Nanobody mutations against a Spirosoma YCII-related domain

Target, a YCII-related domain-containing protein from Spirosoma (possibly a single domain of it): MQYIIHAYDHTDPDALDRRMAARPAHFTYVSQLKEKGQFLLGGALLDPAGKMIGSMLMLNMETEDQLNEYLKNDPYIVQGVWDTIDVKPFRQANV

Starting nanobody (VHH): EVQLVESGGGLVQAGGSLRLSCVASGITSDPYDMAWYRQPPGNERDWVATIDLGGPILADSVKGRFTVSRDNAKNTLYLQMNSLEPEDTATYYCWDYEPLIWGQGTLVTVSS

This is the structural model for those sequences.
């Protein structure tokens, strides 16, 4: 099952610093998911000025337990980078 | 194999300047997301500066004092550090997004 994640950072003055501090660990973690075929696509969400304010990820999980394990372990979750996390089952269009 | 080697650290008095270099060797693609982090003695590693496709981004604590730049012809990331304060004392690490690697670090000590 594919899942799409829209996550938004906190809005306090230190939010960007927390994101950037966690970013190397997040990239290492996501790279490991990519090797397992569990990460398909992702990137930073930007405000109109180009500042990073959140993330989008598209995941491929065989079970809901794999999704739940992701939601417990992503460094952006563990280190408090993301404030809100919206997860939806996703079906990619055939175009 | 890609390696990052930092240099330019040392002992400097408060108010002084240093320029750090990070030479990337064995690159198979153009680096576009590189960064400086620092670890003060007895503390966690902090973000200092990033350079990506949107240009340089500095942490608020160093904004106006530090600049980050890259020379693509030399595969070298620079950190120009001005108006150094004792709180800037740390081991400074270079980080590269692709491949995901860290340098070994260079020590900066700022004395009053």
């Amino acid at each position: 099952m594919q899942y799409i994640i829209h996550a938004y950072d906190h809005t306090d003055p230190d939010a960007l610093d927390r994101r950037m501090a966690a970013r190397p660990a997040h990239f290492t973690y996501v790279s490991q998911l990519k090797e397992k075929g569990q990460f398909l696509l992702g990137g930073a969400l930007l405000d109109p000025a180009g500042k990073m304010i959140g993330s989008m990820l598209m995941l491929n999980m065989e079970t809901e337990d794999q999704l739940n394990e992701y939601l417990k372990n992503d460094p952006y979750i563990v280190q408090g980078v993301w404030d809100t996390i919206d997860v939806k089952p996703f079906r990619q269009a055939n175009v | 194999e890609v390696q990052l080697v930092e240099s330019g650290g040392g002992l400097v008095q408060a108010g002084g300047s240093l320029r750090l270099s990070c030479v990337a060797s064995g690159i198979t693609s153009d680096p576009y997301d590189m960064a400086w982090y620092r670890q003060p003695p007895g503390n966690e590693r902090d973000w200092v500066a990033t350079i990506d496709l949107g240009g340089p981004i500095l942490a608020d604590s160093v904004k106006g004092r530090f600049t980050v730049s890259r020379d693509n012809a030399k595969n070298t990331l620079y950190l120009q550090m001005n108006s150094l304060e004792p709180e800037d004392t740390a081991t400074y690490y270079c980080w590269d997004y692709e491949p995901l690697i860290w340098g070994q670090g260079t020590l900066v000590t700022v004395s009053s």

The site is a mostly helical stretch of the target from L16 to K34, with the loop residue M52 nearby. Numbering runs sequentially along each chain rather than by an antibody scheme. All structures and outcomes here come from prediction, not measurement.

In the starting nanobody, D33 in CDR1 forms a salt bridge with target R23, and T50 in CDR2 rests on target M20. In CDR3, W95, Y97 and L100 gather around target F27, with W95 also touching target P24. The framework contributes too: W47 lies against target D17 and M20, Y37 and W102 meet target P24, and Y37 hydrogen-bonds to the backbone of target M20. Each trial mutates the working design, meaning the best nanobody so far, and is compared with it.

Trial 1. For the T50P variant, predicted binding deteriorates sharply. Threonine at this CDR2 position sits against target M20, whereas with proline no reliable pose emerges. Proline lacks a backbone NH and restricts the chain, so it may distort this part of the nanobody. T50 stays.

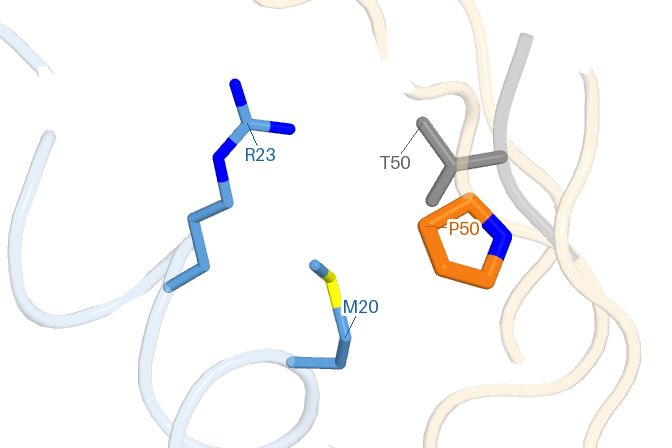
T50P near target M20 and R23, with the old side chain in gray, the new one in orange and target residues in blue. The close-ups each come from a single predicted structure, whose polar contacts are dashed; only those that persist from model to model count as bonds in the text.

Trial 2. Y97F appears to have little effect on predicted binding. Both rings lie against target F27, which suggests that the tyrosine hydroxyl adds little at this CDR3 position. The working design keeps Y97.

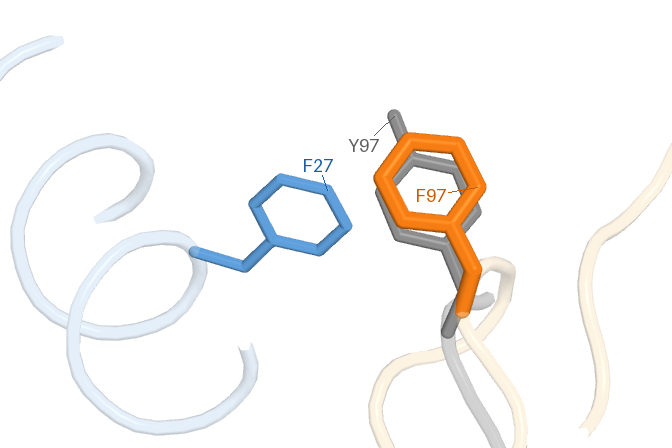
Y97F beside target F27.

Trial 3. Predicted affinity for D33E: improved. The CDR1 salt bridge with target R23 is present before and after. Glutamate carries the same charge on a side chain one carbon longer, which may let it meet the arginine at a more comfortable distance or angle. E33 enters the working design.

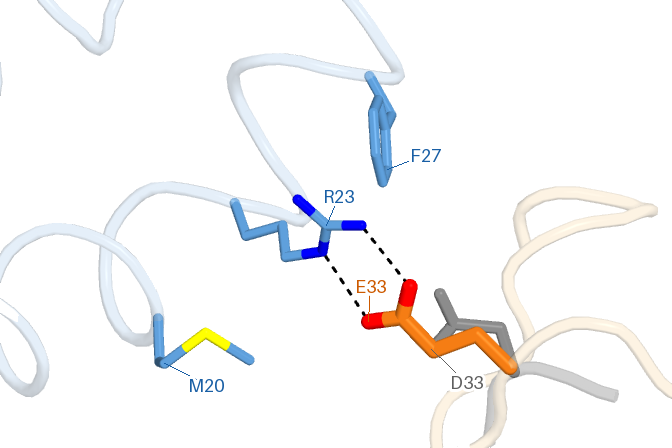
D33E with target M20, R23 and F27.

Trial 4. In silico, the L100P variant's affinity declines relative to the working design. Proline touches target F27 just as leucine does, so the contacts do not explain the drop. Its backbone constraint may sit poorly in CDR3 as the loop stands, with Y97 nearby. L100 remains.

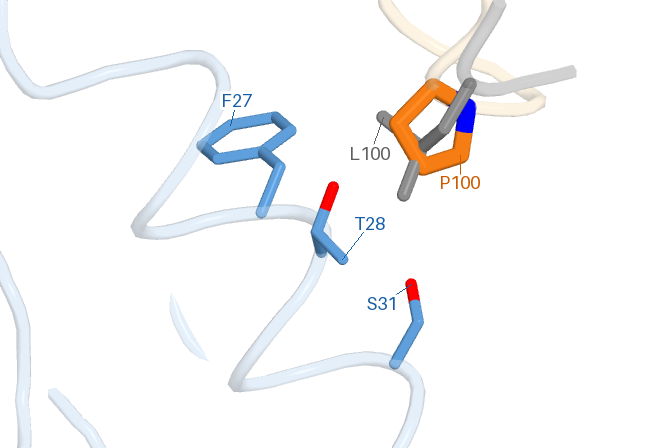
L100P with target F27, T28 and S31.

Trial 5. With L100I, modelled binding stays about where it was. Isoleucine matches leucine in size and nonpolar character and keeps the contact with target F27. The exact branching seems to matter little, and the mutation is not carried forward.

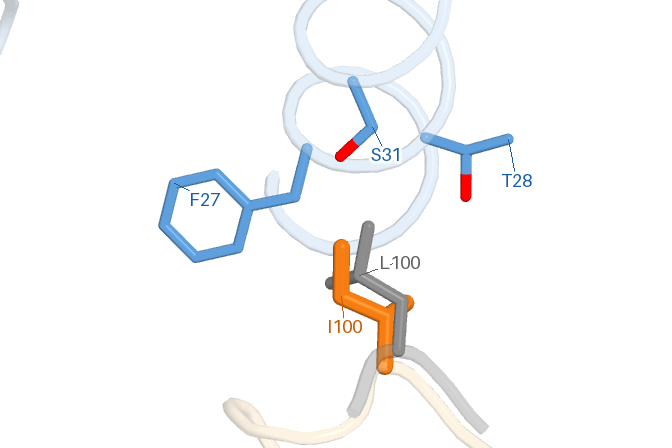
L100I with target F27, T28 and S31.

Trial 6. For the T50L variant, predicted binding falls steeply. Leucine still meets target M20, and a nonpolar side chain would ordinarily suit a methionine. The contacts leave the loss unexplained, though this position may need threonine's compact shape or its hydroxyl. T50 is retained.

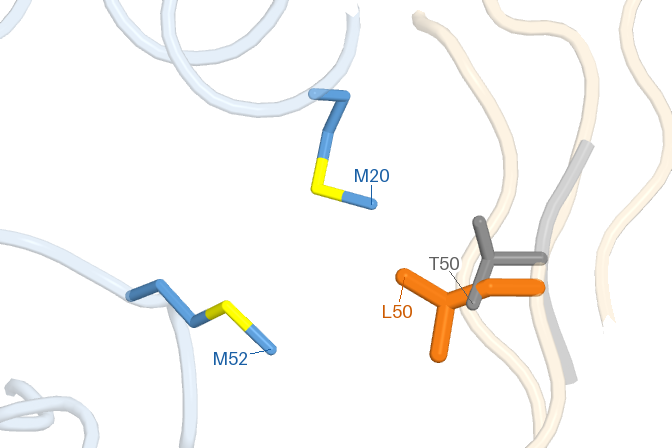
T50L near target M20 and M52.

Trial 7. E33K appears to impair modelled binding severely. Glutamate pairs with target R23, while the lysine variant cannot be placed on the target with confidence. The likely reason is that a positive charge facing the arginine turns attraction into repulsion. E33 stays.

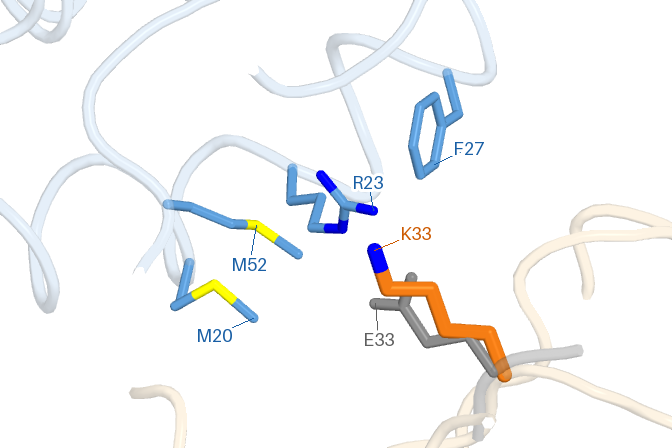
E33K, with the variant laid onto the earlier design's pose, near target M20, R23, F27 and M52.

Trial 8. Predicted affinity for P31G/Y97F/L100I: essentially unaltered. Nanobody position 31, in CDR1, has no lasting contact with the target as either proline or glycine. F97 and I100 both keep hold of target F27, in line with their neutral results as single mutations. None of the three is adopted.

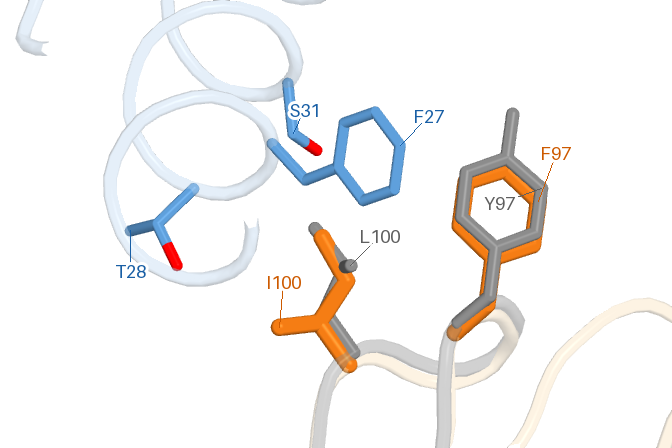
L100I and Y97F with target F27, T28 and S31.

Trial 9. In silico, the L100F variant's affinity falls below that of the working design. Phenylalanine keeps leucine's contact with target F27 and also reaches target S31. The wider contact does not pay, perhaps because a large, rigid ring fits awkwardly between CDR3 and the helix. L100 is kept.

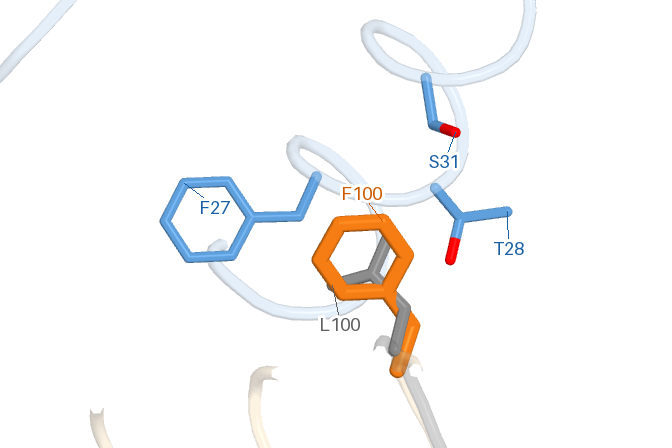
L100F with target F27, T28 and S31.

Trial 10. When P31G is made alone, predicted binding stays much the same. Neither residue steadily touches the target, so the added flexibility in CDR1 seems harmless. Elsewhere, nanobody L100 picks up a contact with target T28, to no evident benefit. The working design keeps P31.

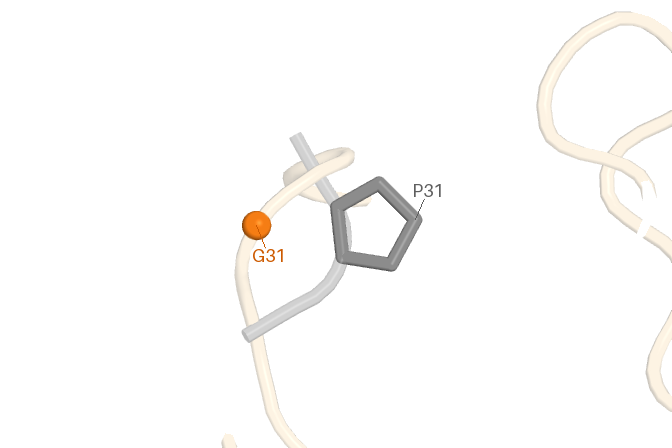
P31G, with the old binder laid onto the new pose and no target residue close enough to be drawn.

Trial 11. For the E33D/Y97H/L100Y variant, computed binding deteriorates. D33 maintains the salt bridge to target R23, H97 stays on target F27, and Y100 extends from target F27 to S31. Nanobody W47 also gains target L16. Undoing trial 3 and adding a large ring like that of trial 9 could both contribute, but their shares cannot be separated. The set is dropped.

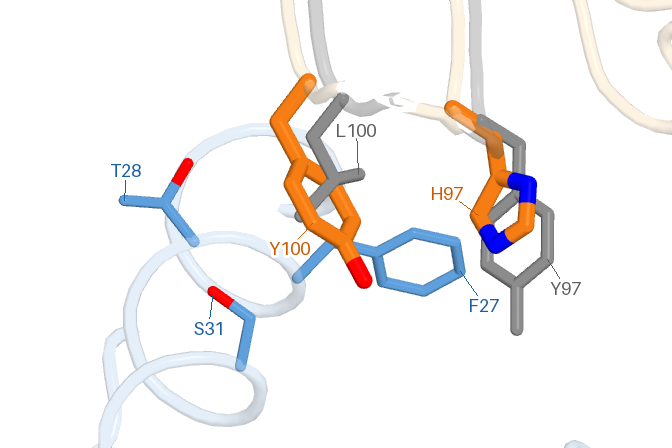
L100Y and Y97H with target F27, T28 and S31.

Trial 12. L100K appears to weaken predicted binding greatly. Lysine still lies along target F27 and now touches and hydrogen-bonds to target S31, while nanobody W47 trades target D17 for L16. A charge partly buried beside an aromatic ring, with no countercharge, probably costs more than the hydrogen bond returns. L100 stays.

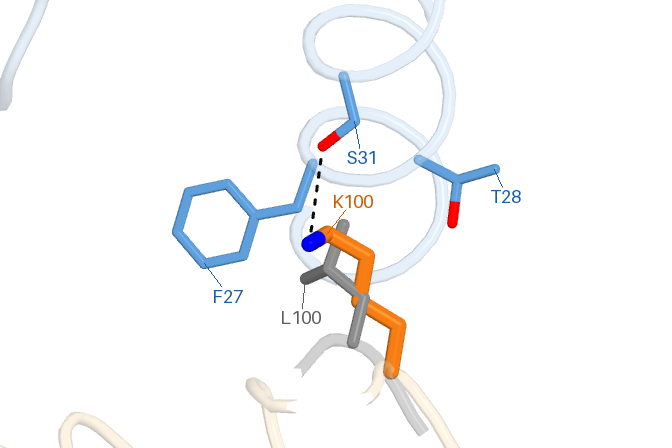
L100K with target F27, T28 and S31.

Trial 13. Predicted affinity for L100R: reduced. Like lysine, arginine keeps target F27 and adds both packing and a hydrogen bond at target S31. Nanobody Y37 gains packing against target M20, but W95 loses target F27. A long, charged side chain again seems a poor substitute for leucine, and it is not kept.

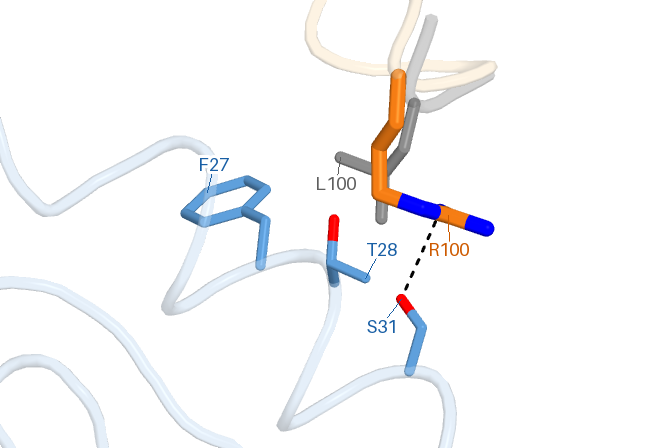
L100R with target F27, T28 and S31.

Trial 14. In silico, the L100E variant's affinity drops far below that of the working design. Glutamate gives up the contact with target F27 and hydrogen-bonds to target T28 instead. Taken with lysine and arginine, this suggests that the patch disfavors charge of either sign. L100 remains.

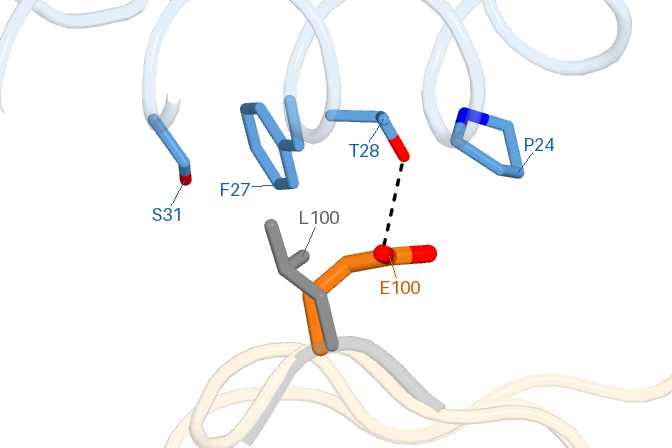
L100E with target P24, F27, T28 and S31.

Trial 15. With E33W, predicted binding gets much worse. Tryptophan cannot form glutamate's salt bridge with target R23, and no dependable pose is found. Aromatic rings can stack on arginine, but both this result and E33K point to a need for an acid here. E33 is retained.

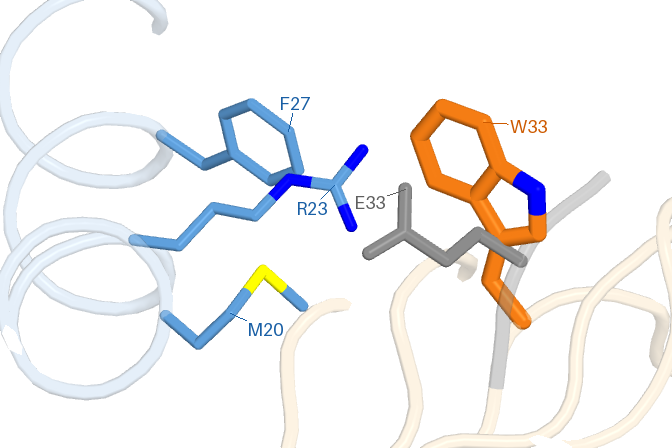
E33W near target M20, R23 and F27.

Trial 16. For the L58I/Y97G/L100H variant, predicted binding improves. Position 58 in CDR2 has no stable target contact before or after. Without the ring, G97 only grazes target F27, and H100 leaves that residue to touch and hydrogen-bond to target S31. Nanobody W47 gains target L16. Glycine may let CDR3 settle differently against the helix, though no single mutation can be credited. All three join the working design.

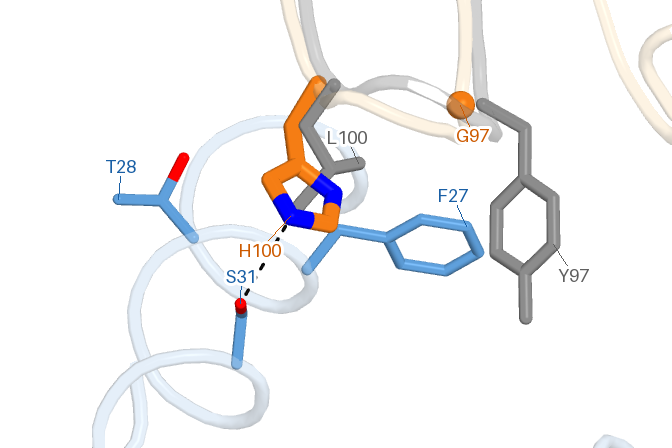
L100H and Y97G with target F27, T28 and S31.

Trial 17. W95R appears to damage modelled binding badly. The CDR3 tryptophan spans target P24 and F27, and with arginine the model finds no convincing pose. The mutation removes a broad nonpolar surface and brings a positive charge near target R23, either of which could be responsible. W95 stays.

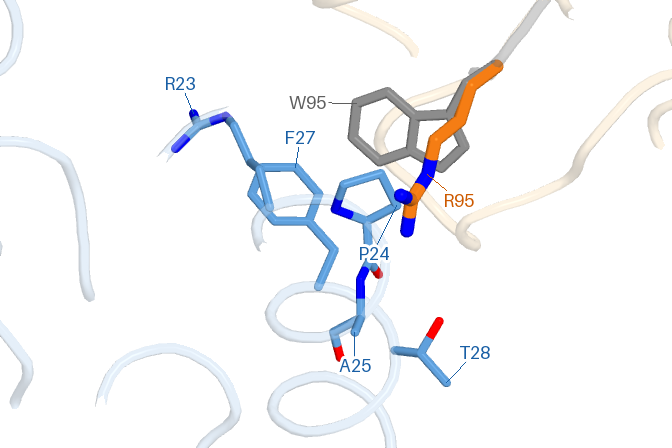
W95R, with the variant laid onto the earlier design's pose, near target R23, P24, A25, F27 and T28.

Trial 18. Predicted affinity for T50M/I57N/G97L: compromised. In CDR2, M50 keeps the contact with target M20, and N57 rests on target L16, where isoleucine only brushed target L16 and M52. L97 restores packing on target F27, but nanobody W95 shifts from there to target R23. Nanobody D60 also comes close to the like-charged target D14 and D17. Repulsion or the loss of T50 could contribute, but neither is isolated. The set is not adopted.

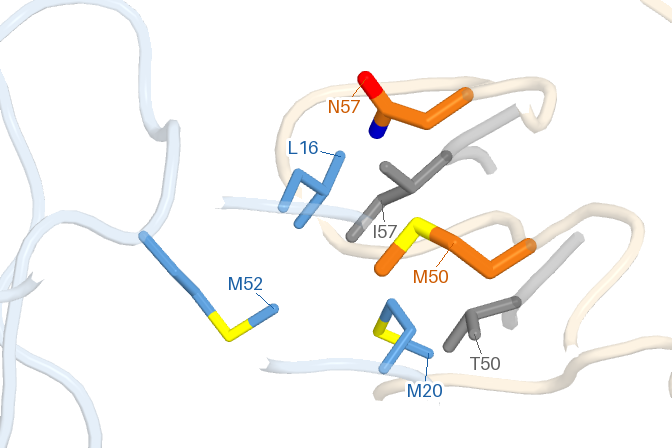
T50M and I57N with target L16, M20 and M52.

Trial 19. In silico, the H100P variant's affinity improves over the working design. Histidine's hydrogen bond to target S31 goes, but the compact proline ring lies across target F27, T28 and S31. Proline was predicted to hurt in trial 4, where it replaced leucine and touched only target F27. G97 may now give the loop the freedom to seat it, although position 58 and the residue being replaced also differ. P100 is carried forward.

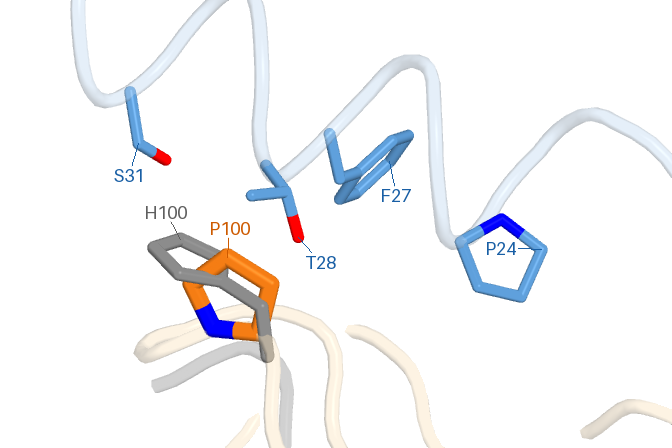
H100P with target P24, F27, T28 and S31.

The best design overall carries D33E/L58I/Y97G/L100P. It has a confidently modelled interface and is predicted to bind far better than the starting nanobody.

Final nanobody: EVQLVESGGGLVQAGGSLRLSCVASGITSDPYEMAWYRQPPGNERDWVATIDLGGPIIADSVKGRFTVSRDNAKNTLYLQMNSLEPEDTATYYCWDGEPPIWGQGTLVTVSS

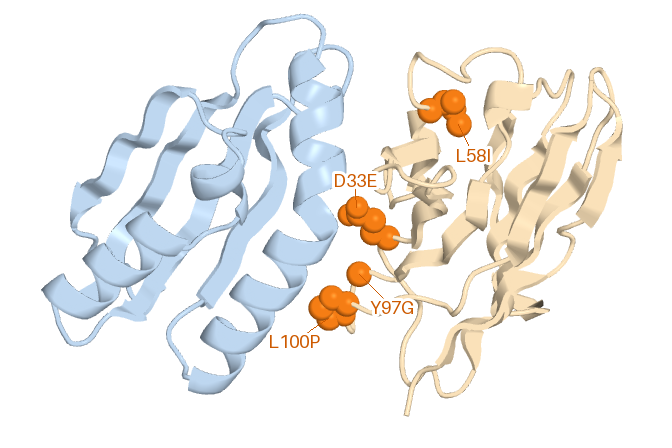
The whole final complex, with the target in pale blue, the binder in pale orange and the side chains that differ from the start as orange spheres.

Against this target, the predictions favor an acid at nanobody position 33 to pair with target R23, glutamate more than aspartate. They favor keeping the small T50 on target M20 and the broad W95 over target P24 and F27. Framework Y37, W47 and W102 complete the interface along target L16, D17, M20 and P24, though none is tested by mutation.

In CDR3, the predictions favor an uncharged residue of modest size at position 100: leucine or isoleucine alongside Y97, and proline in the design with G97 and I58. Position 97 need not be aromatic. They disfavor lysine or tryptophan at 33, proline or leucine at 50, arginine at 95, and charged side chains or phenylalanine at 100. An extra contact or hydrogen bond does not by itself improve predicted binding, and a residue that fares poorly in one version of the loop can merit another try once its neighbors change.